# Nanobody substitutions at the surface of a DUF4325 protein

A methionine on the target's first strand marked the binding site, its greasy side chain touched by two of the nanobody's binding loops. The target was a DUF4325 domain-containing protein from unclassified Bdellovibrionales.

Target sequence: MKILMMNKYGSVLTGREFGKDTMEKIARNIEYPVCLDFLGVNSLGSSFADEVIIPIAKNQQNKITVQNVKTAVWDCLQDVATDGGIEIDRSIT

Starting nanobody (VHH): QVQLVETGGGSVQAGDSLTLSCAASERIPRLYALGWYRQVPGKEREPVAALIVRDGSTNYADSVEGRFTISRDNAKNTMYLRMSSLKPEDTAVYYCAAYEAENELHVTQYWGQGTQVTVSS

Predicted complex (target, then binder):
């Protein structure tokens, strides 16, 4: 499983347009399946997550693994996953 | 292939300090991040501490913040976990991990084989 480091895009990941722009960059080179690592990410917005996390999960059977998530980031991810109909797990692999 | 070897584990008493070392068999080009993880038998491995090489920023699990410090020595290809004020609940197998940038998007993760830390009351 490949690992994608989200802090490459900043410590504050918010906004729908930023999410769309980020996903365009990711989509060019992404190799599924991926695990997302949130080390150094202090804030995650639901609009950003809608545009990035949901499309990634949908390209890997509606399931995604995340790691190194702070509580606030994890809470956001769980809400987005529930609303988007994807399964999300925390793991280290 | 890069090999990671943890050392410095052992048995100590609550309140003691212990420093773990993780040596890489060779320099990791494009090193992105370093981490320490721990596992209690029957539970999932959990993150303890991580260091992003680019800016030196660190992240710690809530249960160890203020007590544990991750650091590295570039010249020796070695990272460390200094553990102070140890508690019985810190008892676990500790693993080091390194993240090497594979391309502009992905990393390759390397794992050590683990070292036991046991903290008695």
């Amino acid at each position: 499983m490949k690992i994608l480091m989200m802090n490459k895009y900043g410590s504050v990941l918010t906004g729908r347009e930023f999410g769309k722009d980020t996903m365009e960059k990711i989509a060019r080179n992404i190799e599924y399946p991926v695990c997302l690592d949130f080390l150094g990410v202090n804030s995650l917005g639901s609009s950003f997550a809608d545009e990035v996390i949901i499309p990634i999960a949908k390209n890997q059977q509606n399931k995604i693994t995340v790691q190194n998530v702070k509580t606030a980031v994890w809470d956001c991810l769980q809400d987005v996953a529930t609303d988007g109909g994807i399964e999300i797990d925390r793991s280290i692999t | 292939q890069v090999q990671l070897v943890e050392t410095g584990g052992g048995s100590v008493q609550a309140g003691d300090s212990l420093t773990l070392s993780c040596a890489a068999s060779e320099r990791i080009p494009r090193l992105y991040a370093l981490g320490w993880y721990r596992q209690v038998p029957g539970k999932e491995r959990e993150p303890v501490a991580a260091l992003i090489v680019r800016d030196g920023s660190t992240n710690y699990a809530d249960s160890v913040e203020g007590r544990f410090t991750i650091s590295r020595d570039n010249a020796k290809n070695t990272m460390y976990l200094r553990m102070s004020s140890l508690k019985p609940e810190d008892t676990a197998v500790y693993y080091c991990a390194a993240y090497e940038a594979e391309n502009e998007l992905h990393v390759t993760q390397y794992w050590g084989q683990g070292t036991q830390v046991t903290v008695s009351s």

All structures and binding effects described here were computed, not measured. Residues are numbered sequentially along each chain, not by an antibody scheme.

That methionine, target M5, met binder Y32 from CDR1 and V107 from CDR3. V107 also made a backbone-to-backbone hydrogen bond with target I3. Nearby, binder L105 and H106 packed around target I30, while binder E102 and E104 formed salt bridges with target K2 and K8, respectively.

Candidate 1. Q109E, in CDR3, gave a predicted interface about as good as the starting one. Glutamate kept glutamine's packing on target I3 and added a hydrogen bond to target Q67, but it brought a negative charge near target D37, and binder R45 lost contact with target I92. Gain and cost may have cancelled, and the starting design remained the current lead.

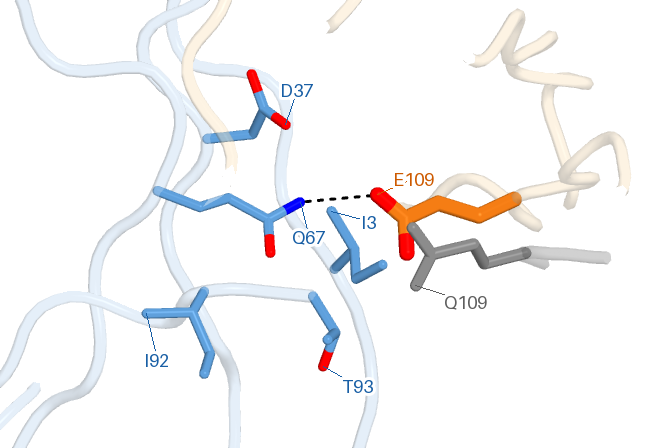
Q109E, with the old side chain in gray, the new one in orange, and target residues including I3, D37 and Q67 in blue. The close-ups each come from a single predicted structure, whose polar contacts are dashed; the text follows the consensus of the predictions, so the two can differ.

Candidate 2. Y99P, also in CDR3, behaved as a poorer binder than the current lead in the predictions. Tyrosine had only grazed target D37 and N68, yet with proline the complex could not be modelled reliably. Proline restricts the backbone and lacks an amide hydrogen, so it may have distorted the base of the loop.

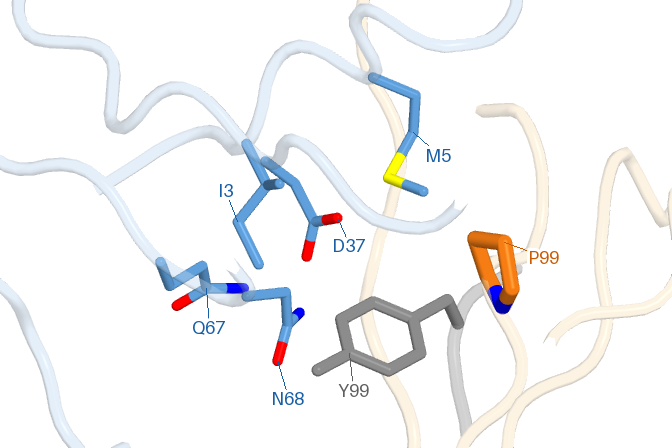
Y99P beside target M5, D37 and N68.

Candidate 3. The binder with N103G was a stronger predicted hit than the current lead. This CDR3 asparagine had brushed target E31, and glycine made no lasting contact, so contacts did not explain the gain. Glycine tolerates unusual backbone angles and perhaps eased the loop's turn. N103G was carried forward.

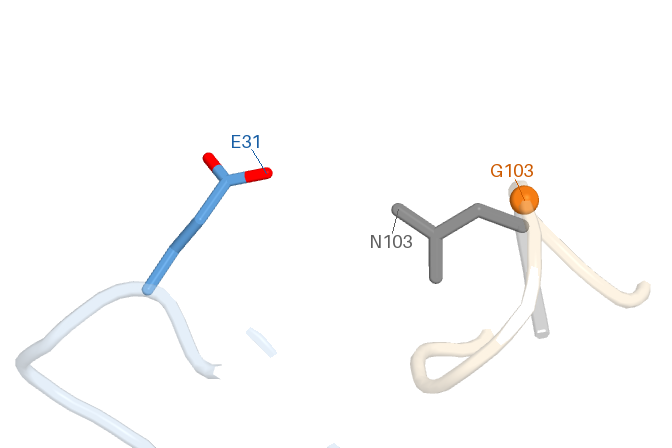
N103G near target E31.

Candidate 4. With L105M in place, computed binding was about the same as for the current lead. Leucine had nestled among target L4, I26, N29 and I30. Methionine kept all but I30, while binder Y32 lost its hydrogen bond to target N7. A flexible nonpolar chain seemed an adequate substitute in this largely hydrophobic pocket, but leucine stayed.

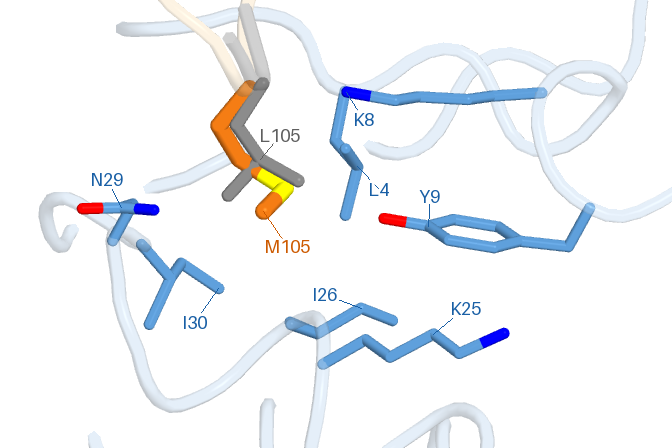
L105M among target L4, I26, N29 and I30.

Candidate 5. H106K gave a predicted interface far worse than that of the current lead. Histidine had rested against target K2, I3, I30 and E31 and hydrogen-bonded to the E31 backbone. The lysine variant had no dependable binding arrangement. Losing the flat ring and placing a positive charge beside target K2 could both have contributed.

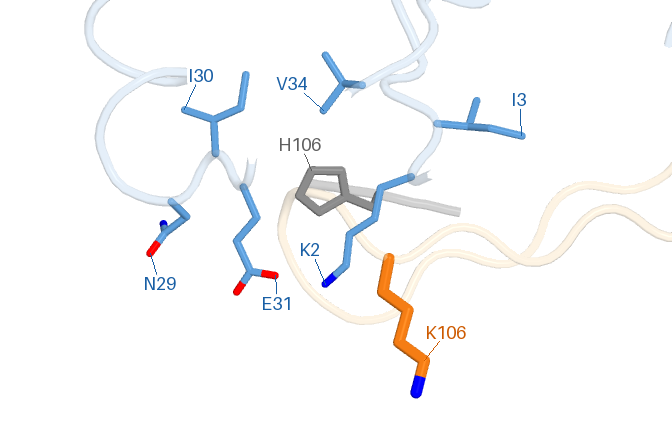
H106K with target K2, I3, I30 and E31.

Candidate 6. L105Y was modelled as a weaker binder than the current lead. Leucine's fit against target L4, I26, N29 and I30 gave way to an uncertain placement of the nanobody. A rigid aromatic ring was probably harder to accommodate there than leucine or methionine.

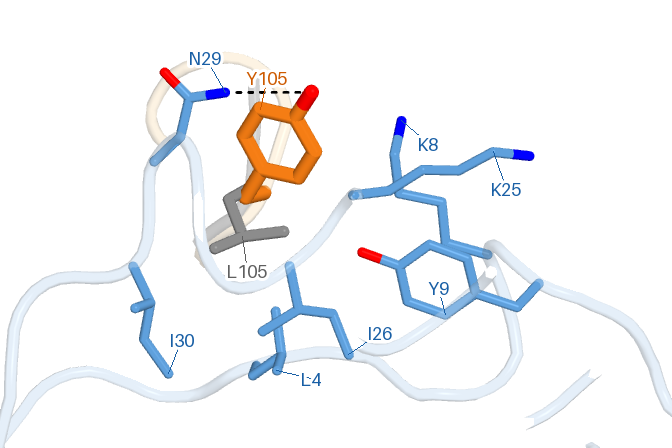
L105Y beside target L4, I26, N29 and I30.

Candidate 7. The binder with H106E was a weaker predicted hit than the current lead. Glutamate might have paired with target K2, but no convincing complex emerged to replace histidine's packing and its hydrogen bond to target E31. With both charges disfavored, the position appeared to depend more on packing than on charge pairing.

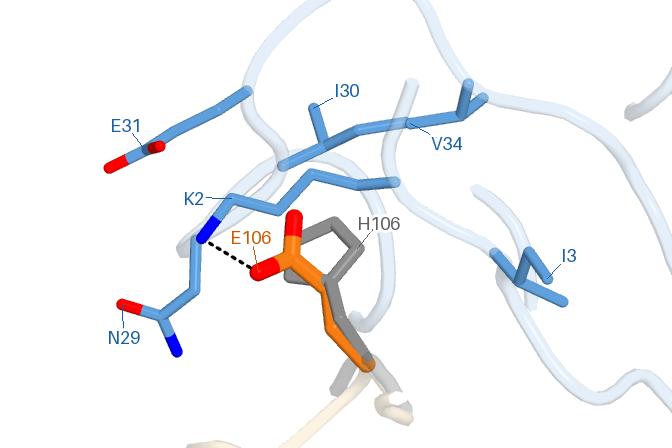
H106E near target K2, I30, E31 and V34.

Candidate 8. With Q109F in place, expected binding roughly matched that of the current lead. Phenylalanine leaned on target I3 just as glutamine had, and its extra hydrophobic surface found no new partner. Glutamine was retained.

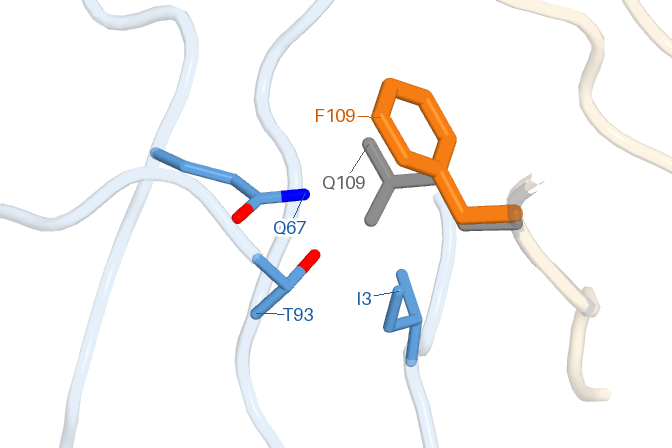
Q109F with target I3, Q67 and T93.

Candidate 9. For E102Y, the computed interface was worse than that of the current lead. The substitution removed the CDR3 glutamate's salt bridge with target K2, and the nanobody could no longer be placed with confidence. That charge pair likely helped to hold the loop against the target.

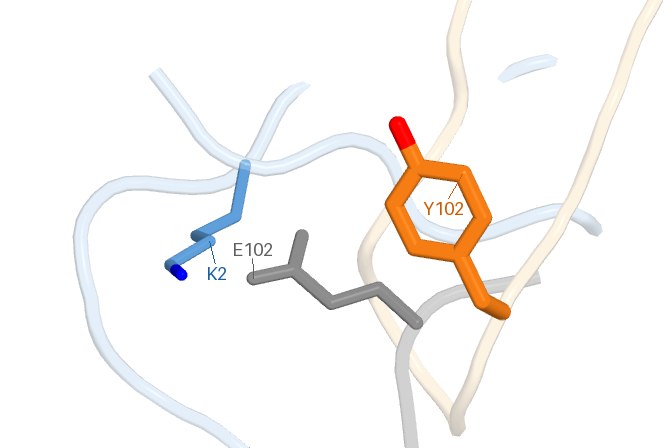
E102Y next to target K2.

Candidate 10. H106F behaved as a better binder than the current lead in the predictions. Phenylalanine gave up histidine's hydrogen bond to the target E31 backbone, but it kept the packing on target K2, I3, I30 and E31 and also reached L4 and V34. Broader hydrophobic contact apparently outweighed the lost bond. H106F joined N103G in the current lead.

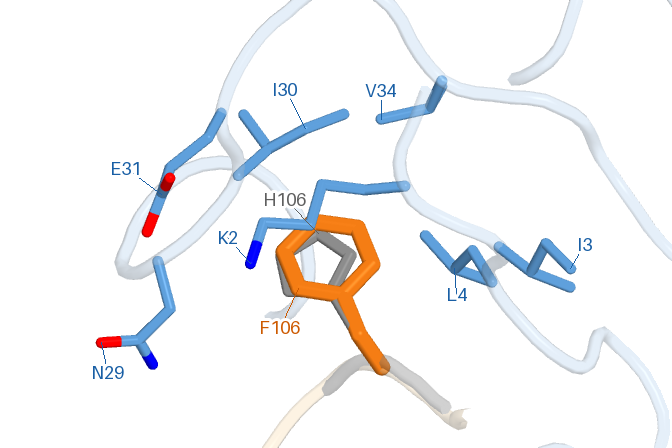
H106F among target K2, I3, L4, I30, E31 and V34.

Candidate 11. The binder with L105W was a far weaker predicted hit than the current lead. Where leucine had settled against target L4, I26, N29 and I30, tryptophan yielded no trustworthy model of the complex. As with tyrosine, the ring system was plausibly too bulky for this space between the target's strand and helix.

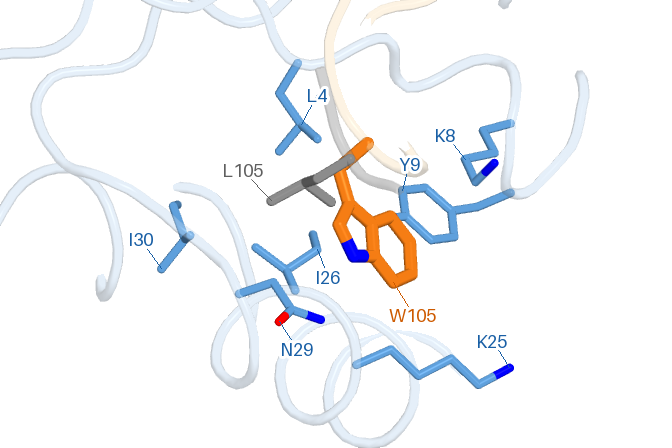
L105W with target L4, I26, N29 and I30.

Candidate 12. With Y32N in CDR1, predicted binding was far stronger than for the current lead. Tyrosine had packed on target M5 and K8 and hydrogen-bonded to N7 and the K8 backbone, whereas asparagine kept only the bond to N7. Elsewhere, binder L105 gained a backbone-to-backbone hydrogen bond with target M5, binder I52 exchanged contact with target N7 for G40, and binder N59 lost its hydrogen bond to target N42. The smaller side chain may have let the nanobody reseat itself and pair CDR3 more fully with the target strand. Y32N was carried forward.

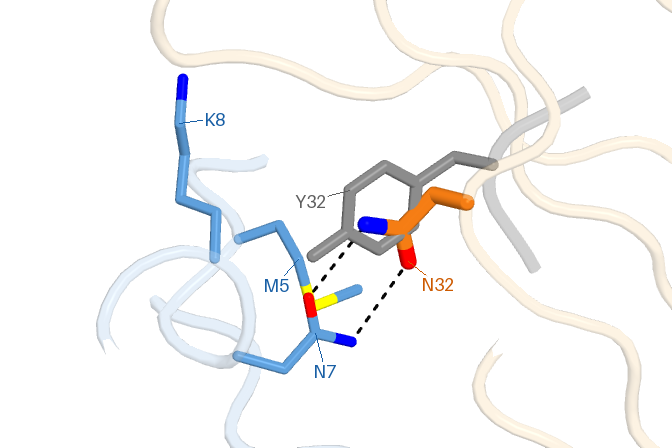
Y32N beside target M5, N7 and K8.

Candidate 13. E104D gave a modelled interface on a par with that of the current lead. The shorter aspartate lost the hydrogen bond that glutamate by then made to target N29, but its backbone still bonded to target K8. The N29 bond therefore seemed dispensable, although glutamate stayed.

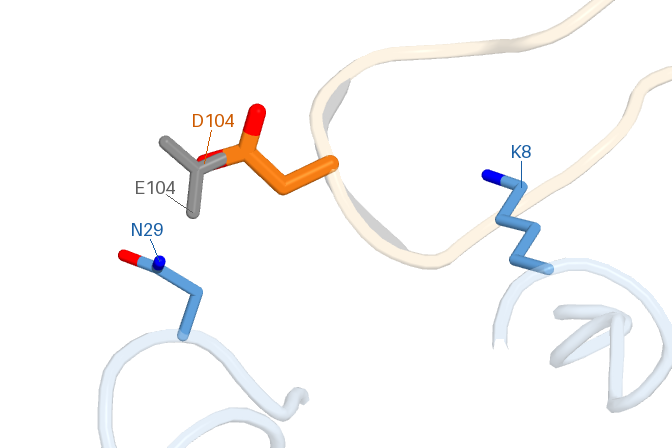
E104D near target K8 and N29.

Candidate 14. R30N, in CDR1, was predicted to behave much like the current lead. Neither arginine nor asparagine touched the target consistently, which fitted the lack of effect. The substitution was not kept.

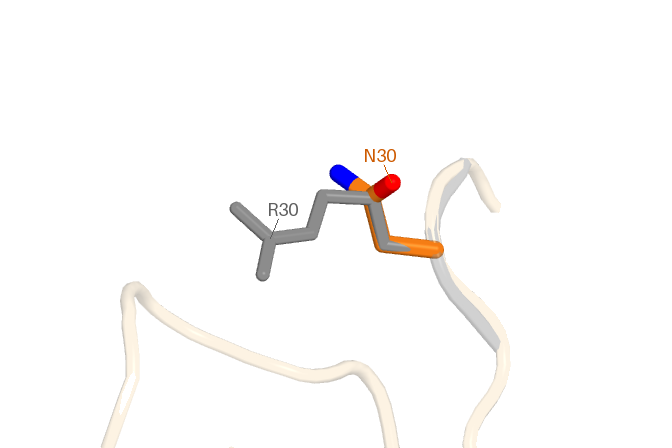
R30N, with no target residue close enough to be drawn.

Candidate 15. The binder with L105F was a far weaker predicted hit than the current lead. Phenylalanine preserved leucine's packing on target I26, N29 and I30 and its backbone bond with M5, and it also touched target L4. Binder E104 lost its hydrogen bond to target N29, but that loss had been tolerated in E104D. The contacts thus did not explain the drop, though a strained fit would agree with the results for the other aromatic residues here.

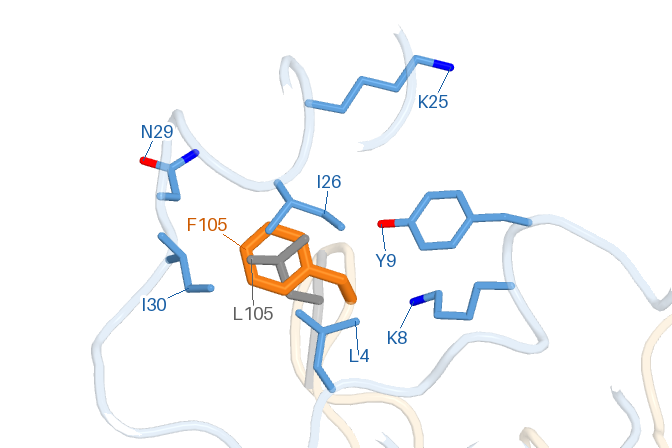
L105F among target L4, I26, N29 and I30.

Candidate 16. With E104L in place, computed binding was about equal to that of the current lead. Leucine dropped glutamate's charge and its hydrogen bond to target N29 while keeping the backbone bond to target K8. As with aspartate, this suggested that the position worked mainly through its backbone. Glutamate was retained.

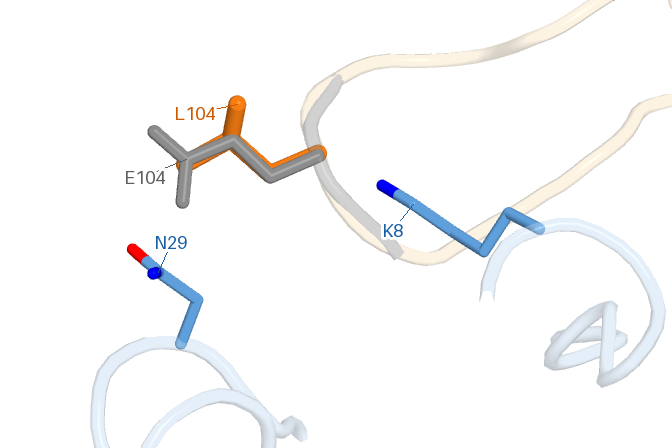
E104L beside target K8 and N29.

The best design overall was Y32N/N103G/H106F, which had a confidently modelled interface and was predicted to bind far better than the starting nanobody.

Final sequence: QVQLVETGGGSVQAGDSLTLSCAASERIPRLNALGWYRQVPGKEREPVAALIVRDGSTNYADSVEGRFTISRDNAKNTMYLRMSSLKPEDTAVYYCAAYEAEGELFVTQYWGQGTQVTVSS

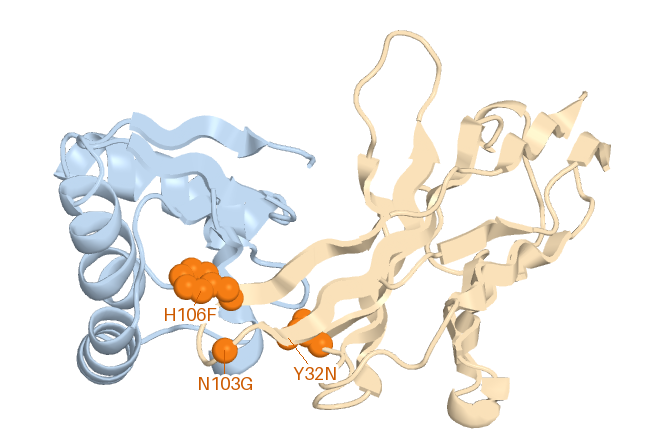
The whole final complex, with the target in pale blue, the binder in pale orange and the side chains of Y32N/N103G/H106F as orange spheres.

The predictions favored a binder whose CDR3 lay along the target's first strand, with the backbones of binder L105 and V107 bonded to target M5 and I3. Binder position 105 called for leucine, or the similarly sized methionine, against target I26 and N29. Position 106 did best with a nonpolar ring against target K2, I3, L4 and V34, and position 102 with glutamate facing target K2. Glycine was preferred to asparagine at 103, and at 32 a small polar asparagine bonded to target N7 was much preferred to tyrosine. Binder A50, I52 and Y99 added packing around target L39, while binder positions 30, 104 and 109 tolerated the substitutions tried without benefit. The predictions argued against aromatic residues at 105, either charge at 106, proline at 99, and trading the glutamate at 102 for tyrosine.